Interviewer: The target is a signal transduction histidine kinase dimerisation/phosphoacceptor domain-containing protein: MKHEFVNPLKPIGYVEPEVLQHEAAVRLFIGRVATLVDELDSAARTVNADSPATARHLRLVSQQMSAMALTALETWPKGPRRS

The starting antibody Fv, numbered sequentially along each chain, is: VH: EVQLVESGGGLVQPGGSLRLSCAASGFSFFPFKMNWVRQAPGKGLEWVGEINLEFKGYTTHYAESVKGRFTISRDDSKNSLYLQMNSLKTEDTAVYYCARGGWIFKYRPELASGLDPWGQGTTVTVSS VL: DIVMTQTPLSLSVTPGQPASISCKSSQSLVDDDGDTLLNWVLQKPGQSPQRLIYEASNRSSGVPDRFSGSGSGTDFTLKISRVEAEDVGVYYCMQYLSLTTFGQGTKLEIK

Folding the sequences together gives this model.
């Protein structure tokens, strides 16, 4: 059976499948970056008393990764999103 | 423009159920915690609960006054937040607001601090 | 739960005069990173709440510079240097260190 169905009416709130796939990919990427940022921040807190310089470097990397994630959020959600 | 719009409020009898929705637009929804806050007539703001992000397991926390009766959920593909309210009491009569919680990265403290923006609210009346 | 206590609960101010609102928490609002997790929120008559101040002392975007927040630990103050008619409403402090709780609110009126 052909599962492709001619839909003469699109329901209110219909979103094209490629937009959903793009949004899911962005969510996956950001989620993985967020996990790494959490790990870096935790490591920075752990070493802070014994090695403040190392903790500072870890926080700077974490901030840089967060900035990249923000840039991706500002640009990627505007992909094939609107009709 | 960043916007939150609540819906689903209405009149319900004690013991009844009601499901509220909050539609988000103008921002990337999924990296923010989301909150429900209510305000009984003539009273102050009362936090109802929160829901975390998918990668945090969508964990929820509730005010003691609603725990066990209310359930918060979210659908990131629809940019939507929900509040299922069961076993409603007259004390639950309030305007219910959704509010965007903190962004997960401390890089932007204005985004990380949360409870900005708020929706316009939807009114729930629990009365016999 | 962290209890938030505001004083005064009501304030009547002549336009152009300063106003000051106090907020006290039952425990320190400083997190493991040294950040103070306190916001100030304004609800104007007939409107939804809007955030004014985040992390005790930073103005949210678009908030006039006549609003300032200060304090640390458990004692916090919101000041309005010159009250204007549009500042009428109820001011809430709120903490987000452990769950979220609001103060009782301070109603500001024009005399």
């Amino acid at each position: 059976m052909k599962h492709e169905f001619v839909n003469p009416l699109k329901p209110i709130g219909y979103v094209e499948p490629e937009v959903l796939q793009h949004e899911a990919a962005v969510r996956l990427f950001i989620g993985r970056v967020a996990t790494l940022v959490d790990e870096l921040d935790s490591a920075a807190r752990t070493v802070n008393a014994d090695s403040p310089a190392t903790a500072r470097h870890l926080r700077l990397v974490s901030q840089q990764m967060s900035a990249m994630a923000l840039t991706a959020l500002e640009t990627w959600p505007k992909g094939p999103r609107r009709s | 423009e960043v916007q939150l719009v609540e819906s689903g409020g209405g009149l319900v009898q004690p013991g009844g159920s009601l499901r509220l929705s909050c539609a988000a637009s103008g921002f990337s929804f999924f990296p923010f915690k989301m909150n429900w806050v209510r305000q009984a007539p003539g009273k102050g703001l009362e936090w109802v609960g929160e829901i975390n992000l998918e990668f945090k397991g969508y964990t929820t926390h509730y005010a003691e006054s609603v725990k066990g009766r209310f359930t918060i959920s979210r659908d990131d593909s629809k940019n939507s937040l929900y509040l299922q309210m069961n076993s409603l009491k007259t004390e639950d009569t309030a305007v219910y607001y959704c509010a965007r919680g903190g962004w997960i990265f401390k890089y932007r403290p204005e985004l990380a601090s949360g409870l900005d923006p708020w929706g316009q609210g939807t009114t729930v009346t629990v009365s016999s | 739960d962290i209890v938030m206590t505001q004083t005064p609960l009501s304030l009547s101010v002549t336009p152009g005069q300063p106003a000051s609102i106090s907020c006290k928490s039952s425990q320190s609002l400083v997190d493991d990173d040294g950040d103070t997790l306190l916001n100030w929120v304004l609800q104007k008559p007939g409107q939804s709440p809007q955030r004014l101040i985040y992390e005790a002392s930073n103005r949210s975007s678009g908030v006039p510079d006549r609003f300032s927040g200060s304090g640390s630990g458990t004692d916090f103050t919101l000041k309005i240097s010159r009250v204007e008619a549009e500042d009428v409403g109820v001011y809430y402090c709120m903490q987000y260190l452990s769950l979220t709780t609001f103060g009782q609110g301070t109603k500001l009126e024009i005399k």

Designer: Nothing here is measured; every structure and every effect on binding is a model's prediction.

Interviewer: The first round is heavy S28K/F55G. S28 grazes target L73, and F55 rests on target G31 and A34. What's the verdict?

Designer: Unfavourable, with weaker predicted binding. The variant cannot be placed reliably, but glycine probably leaves that patch of helix uncovered.

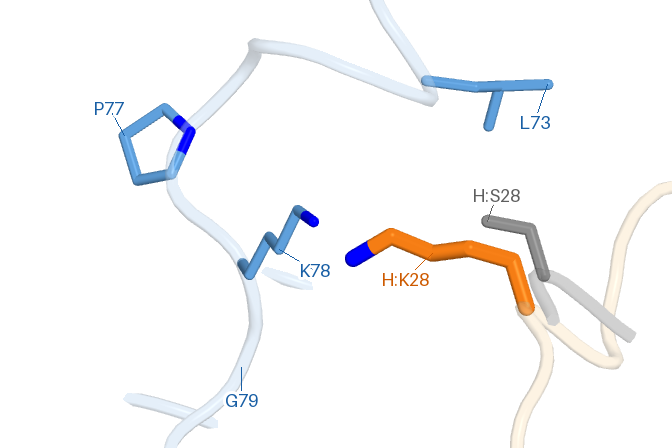
Heavy S28K, with the old side chain gray, the new one orange, and target L73, P77, K78 and G79 blue. Each close-up shows one of several predicted models, with close polar atoms joined by dashes; a bond that most other predictions lack is treated as absent in the text.

Interviewer: Heavy F55Q replaces the same ring, and light D33P replaces a salt bridge partner of target R45. Do they leave binding unchanged?

Designer: No, predicted binding goes down. The pose is uncertain, and losing either the ring or the charge could be responsible.

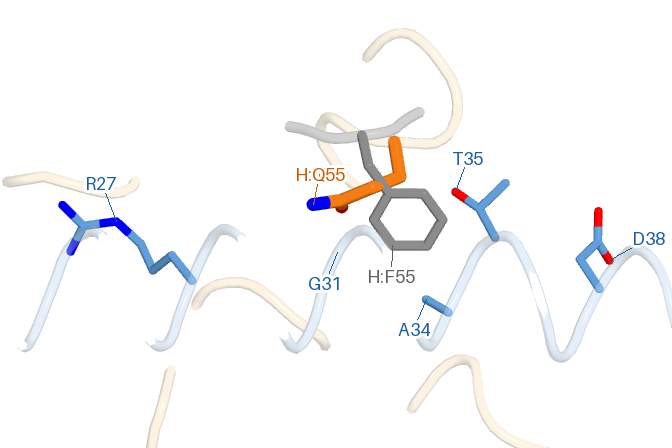
Heavy F55Q with target R27, G31, A34, T35 and D38.

Interviewer: Heavy F30 contacts target V26, R27, I30 and L73, while heavy F105 contacts target V33, A34, V37, S66 and A69. How does F30L/F105M alter the interaction?

Designer: It is predicted to diminish. No dependable pose emerges. Both replacements are hydrophobic, so shape may also matter at one or both sites.

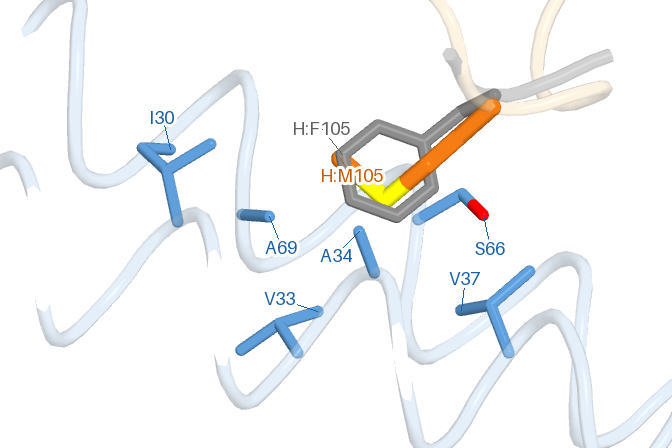
Heavy F105M with target I30, V33, A34, V37, S66 and A69.

Interviewer: Heavy F30K/F105Y changes those same packing residues. The effect?

Designer: Negative, and strongly so in the prediction. The new contacts are unclear, but a charge and a hydroxyl may suit these largely nonpolar sites poorly.

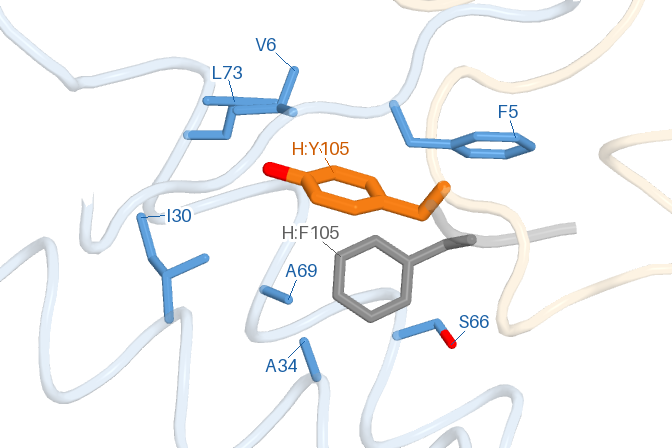
Heavy F105Y with target F5, V6, I30, A34, S66, A69 and L73.

Interviewer: Heavy F30R/Y107A replaces F30 again, along with a tyrosine lying against target S66, A67 and L70. What's the verdict?

Designer: Unfavourable, with far weaker predicted binding. Without a trustworthy pose, I can only infer that removing both rings costs too much packing.

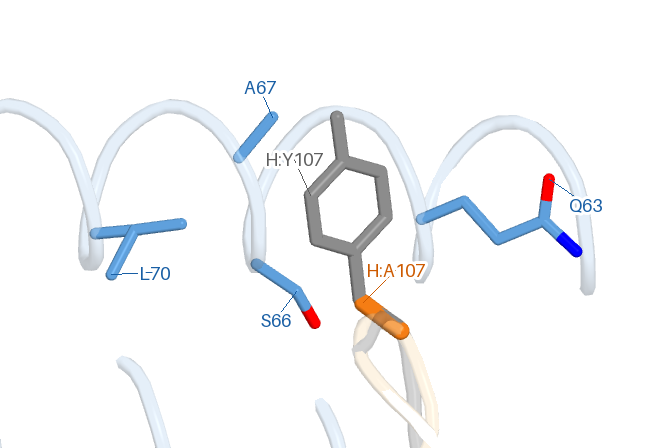
Heavy Y107A, laid onto the template's pose, with target Q63, S66, A67 and L70.

Interviewer: Does heavy F30E/F105E, replacing the phenylalanines that span the target's helices, leave binding unchanged?

Designer: No, predicted binding drops sharply. The geometry is unresolved, though burying carboxylates among nonpolar side chains is usually costly. The starting design remains the template.

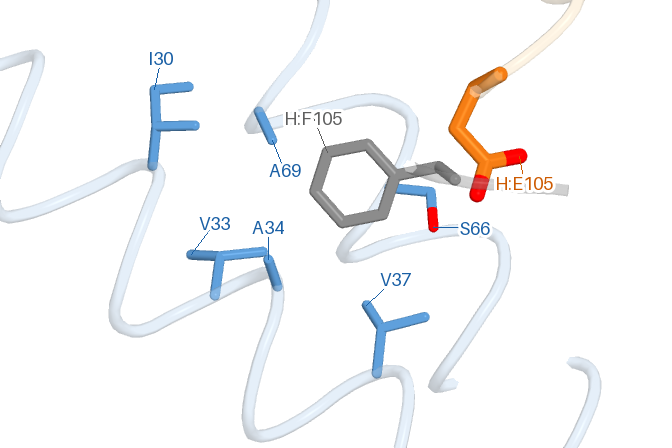
Heavy F105E with target I30, V33, A34, V37, S66 and A69.

Interviewer: Heavy F55 covers target G31 and A34, and light D32 only brushes target R45. How does heavy F55Y with light D32E alter the interaction?

Designer: It is greatly enhanced in the model, and both substitutions enter the template. Y55 keeps the old contacts, adds target T35 and D38, and hydrogen bonds to D38. The longer E32 lies against target R45 and forms a salt bridge, while heavy F105 picks up target I30. Each substitution seems to extend existing chemistry to a nearby partner, but their shares cannot be separated.

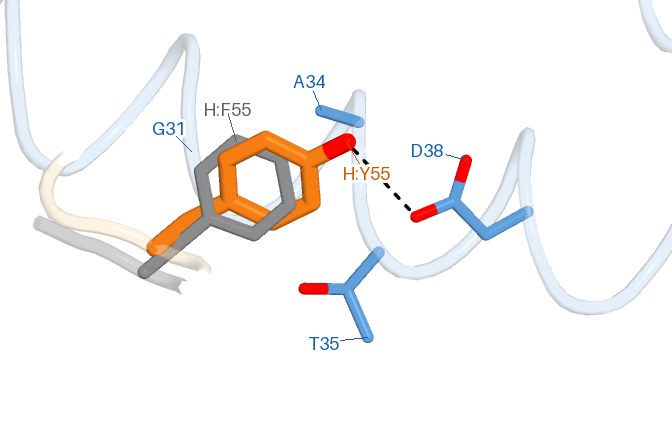
Heavy F55Y with target G31, A34, T35 and D38.

Interviewer: In this template, heavy W103 sits on target L70, which heavy R108 scarcely reaches. What's the effect of W103F/R108Y?

Designer: Positive, by prediction, and both are carried forward. Both new rings meet L70, and tyrosine plausibly suits a leucine better than arginine does. Heavy K106 also gains a salt bridge to target D41, though close to the target's positive R45, and heavy Y107 leaves target S66 and A67.

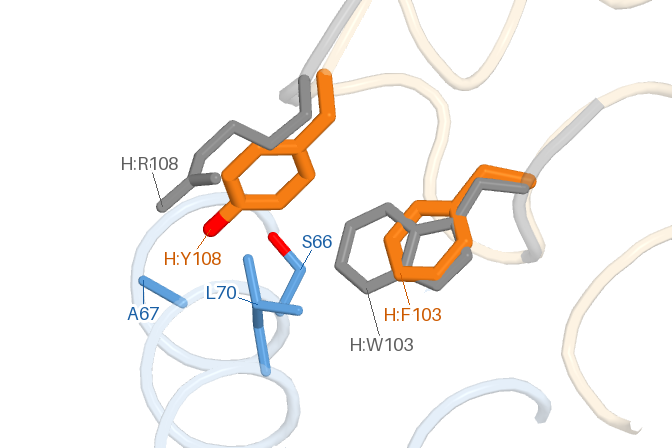
Heavy W103F/R108Y with target S66, A67 and L70.

Interviewer: Heavy F30 now touches target R27, I30 and L73, and heavy K56 pairs with target D38. What's the verdict on F30Q/K56Q?

Designer: Unfavourable, with weaker binding expected. Q30 retains only R27, and Q56 has no lasting contact. A new salt bridge from heavy E54 to target R27 and other packing on L73 apparently cannot make up for the lost ring and charge.

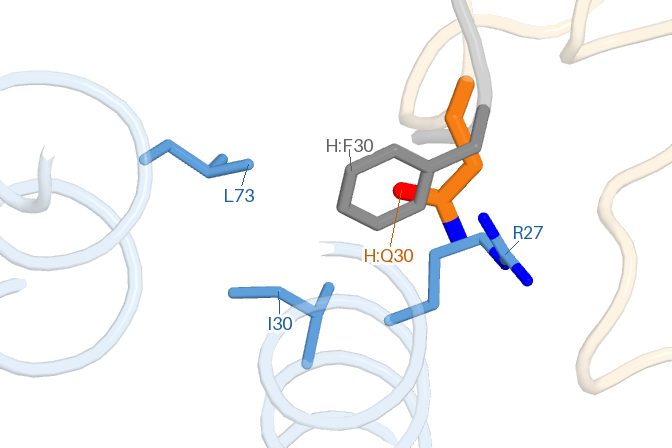
Heavy F30Q with target R27, I30 and L73.

Interviewer: Heavy S28 skims target L73, and heavy Y108 leans on target L70. Does S28D/Y108D leave binding unchanged?

Designer: No, computed binding goes down. D28 forms salt bridges with target K78 and R82, but D108 finds no stable partner, and heavy K106 and Y107 lose their bonds to target D41. Those losses seem to outweigh the gains.

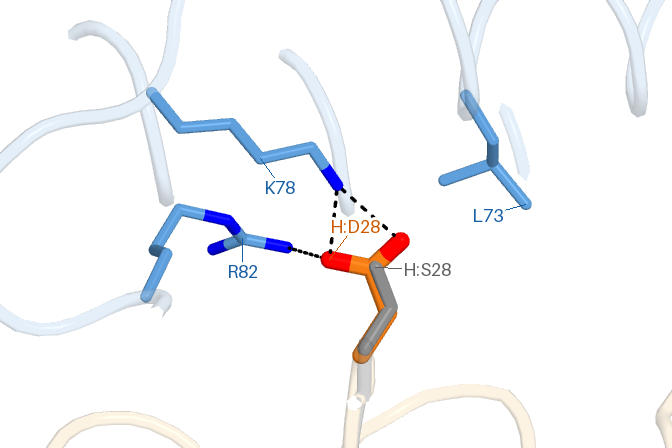
Heavy S28D with target L73, K78 and R82.

Interviewer: Heavy S28T/K106N changes that serine and the lysine paired with target D41 near R45. How does it alter the interaction?

Designer: It leaves the predicted interaction about the same, so the template stays. T28 hydrogen bonds to the backbone of target L73 and touches target W76, while N106 hardly reaches D41. The gains may offset the lost salt bridge, or that bridge may be worth little so near R45.

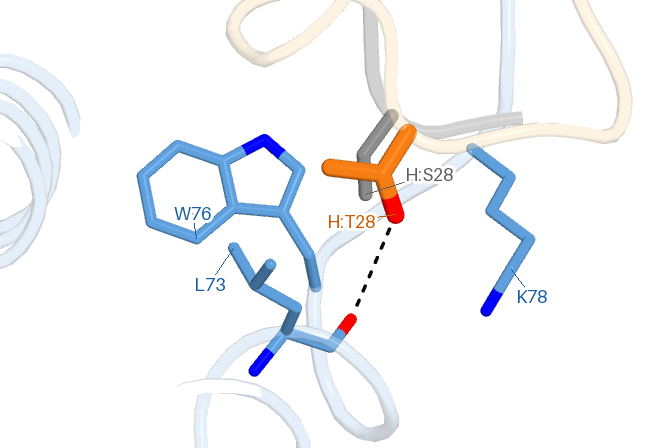
Heavy S28T with target L73, W76 and K78.

Interviewer: Heavy Y55P/F105P replaces the tyrosine bonded to target D38 and the ring spanning both helices. The effect?

Designer: Negative, by a large predicted margin. No convincing pose is found. Proline removes both aromatic rings and may also distort the loops.

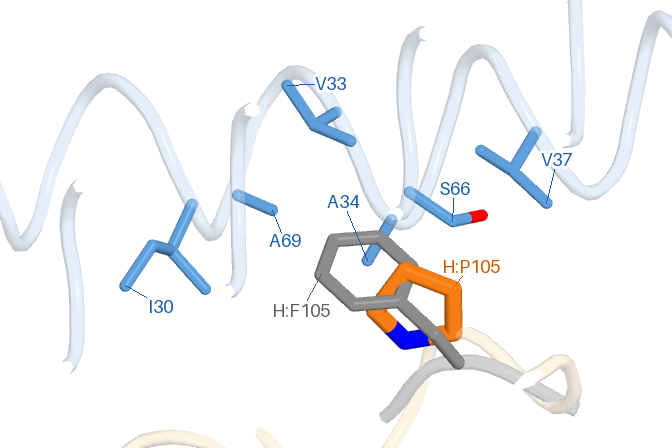
Heavy F105P with target I30, V33, A34, V37, S66 and A69.

Interviewer: What's the verdict on heavy K106S/Y108D, where the old residues contact target D41 and L70 respectively?

Designer: Unfavourable, with weaker modelled binding. Neither new residue holds a contact, the pose shifts, and heavy Y107 lets go of D41. Both rounds containing Y108D lose ground, suggesting that aspartate suits L70 poorly, though neither isolates it.

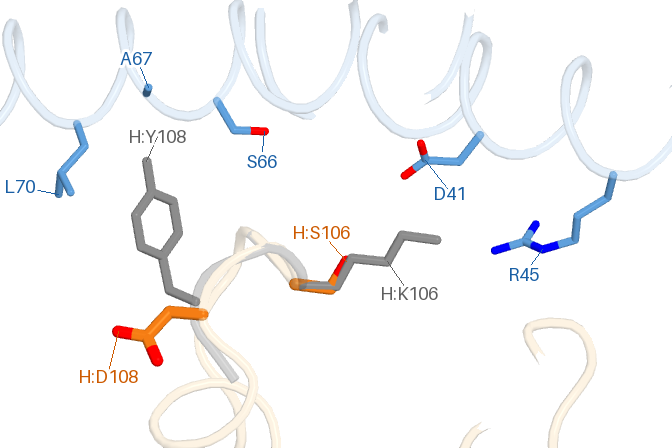
Heavy K106S/Y108D with target D41, R45, S66, A67 and L70.

Interviewer: Heavy F30 meets target R27, I30 and L73, and heavy Y55 meets target G31, A34, T35 and D38. Does F30Y/Y55L leave binding unchanged?

Designer: No, predicted binding falls steeply. Y30 keeps those partners, whereas L55 retains only G31 and cannot form the hydrogen bond. That points to position 55, although a cost from the hydroxyl at 30 remains possible.

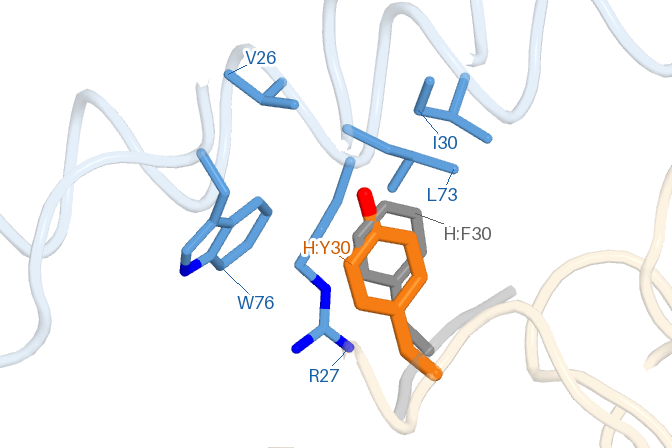
Heavy F30Y with target V26, R27, I30, L73 and W76.

Interviewer: Heavy P31 makes marginal contact with target L73, and heavy K106 still pairs with target D41. How does P31L/K106R alter the interaction?

Designer: It is predicted to strengthen, and both join the template. L31 packs against L73, while R106 loses the salt bridge and stays near target R45, so its contacts don't explain the gain. Leucine's hydrophobic reach is the likelier cause. Elsewhere, heavy E54 pairs with target R27, light D33 adds packing on R45, and heavy F105 trades target I30 for L70.

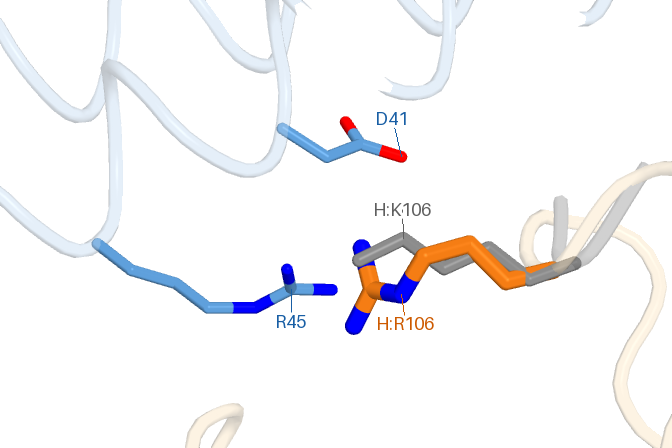
Heavy K106R with target D41 and R45.

Interviewer: Heavy F103 touches target L70, and heavy F105 now touches target A34, V37, S66, A69 and L70. What's the effect of F103L/F105I?

Designer: Negative, with far weaker binding predicted. Placement is uncertain, but the smaller, branched side chains probably cannot fill the space the rings occupy.

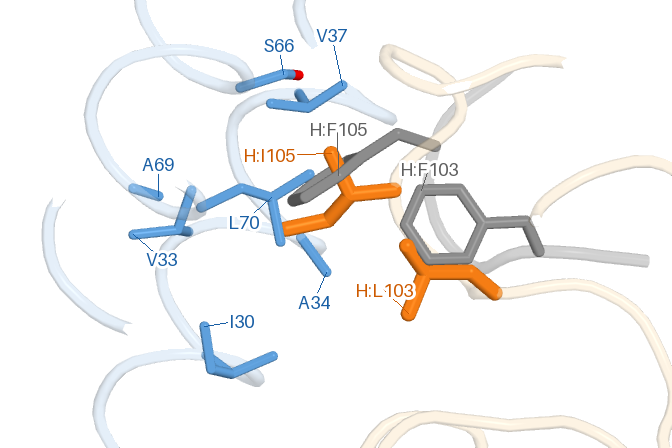
Heavy F103L/F105I with target I30, V33, A34, V37, S66, A69 and L70.

Interviewer: Which design ranks best overall?

Designer: The one carrying heavy P31L/F55Y/W103F/K106R/R108Y and light D32E. It has a confidently modelled interface and is predicted to bind far better than the start: VH: EVQLVESGGGLVQPGGSLRLSCAASGFSFFLFKMNWVRQAPGKGLEWVGEINLEYKGYTTHYAESVKGRFTISRDDSKNSLYLQMNSLKTEDTAVYYCARGGFIFRYYPELASGLDPWGQGTTVTVSS VL: DIVMTQTPLSLSVTPGQPASISCKSSQSLVDEDGDTLLNWVLQKPGQSPQRLIYEASNRSSGVPDRFSGSGSGTDFTLKISRVEAEDVGVYYCMQYLSLTTFGQGTKLEIK

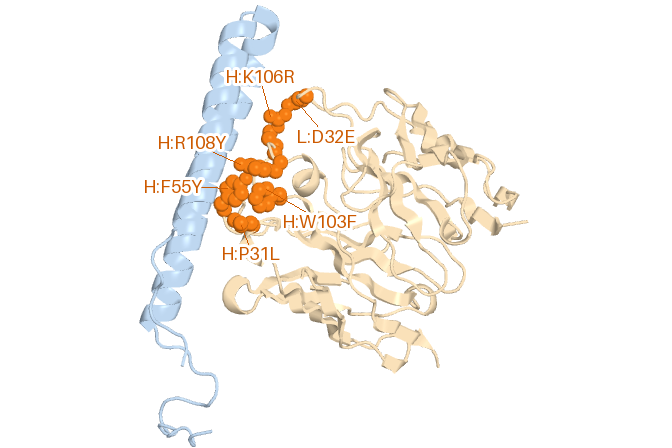
The whole final complex, with the target pale blue, the binder pale orange and side chains that differ from the start as orange spheres.

Interviewer: What does this target want from a binder?

Designer: The predictions favour a hydrophobic core across its two helices: phenylalanine at heavy 30 and 105, aromatic rings at heavy 103 and 108 against target L70, and leucine at heavy 31 against target L73.

Around that core, they favour matched polar partners. Heavy Y55 and K56 engage target D38, heavy Y107 hydrogen bonds to target D41 and S62, heavy E54 pairs with target R27, and light E32 and D33 pair with target R45. Heavy 28 and 106 appear more tolerant.

They disfavour charged, polar or smaller replacements for the core phenylalanines, losing the ring at heavy 55, and aspartate at heavy 108. Since the substitutions all come in pairs, each preference at a single position remains an inference.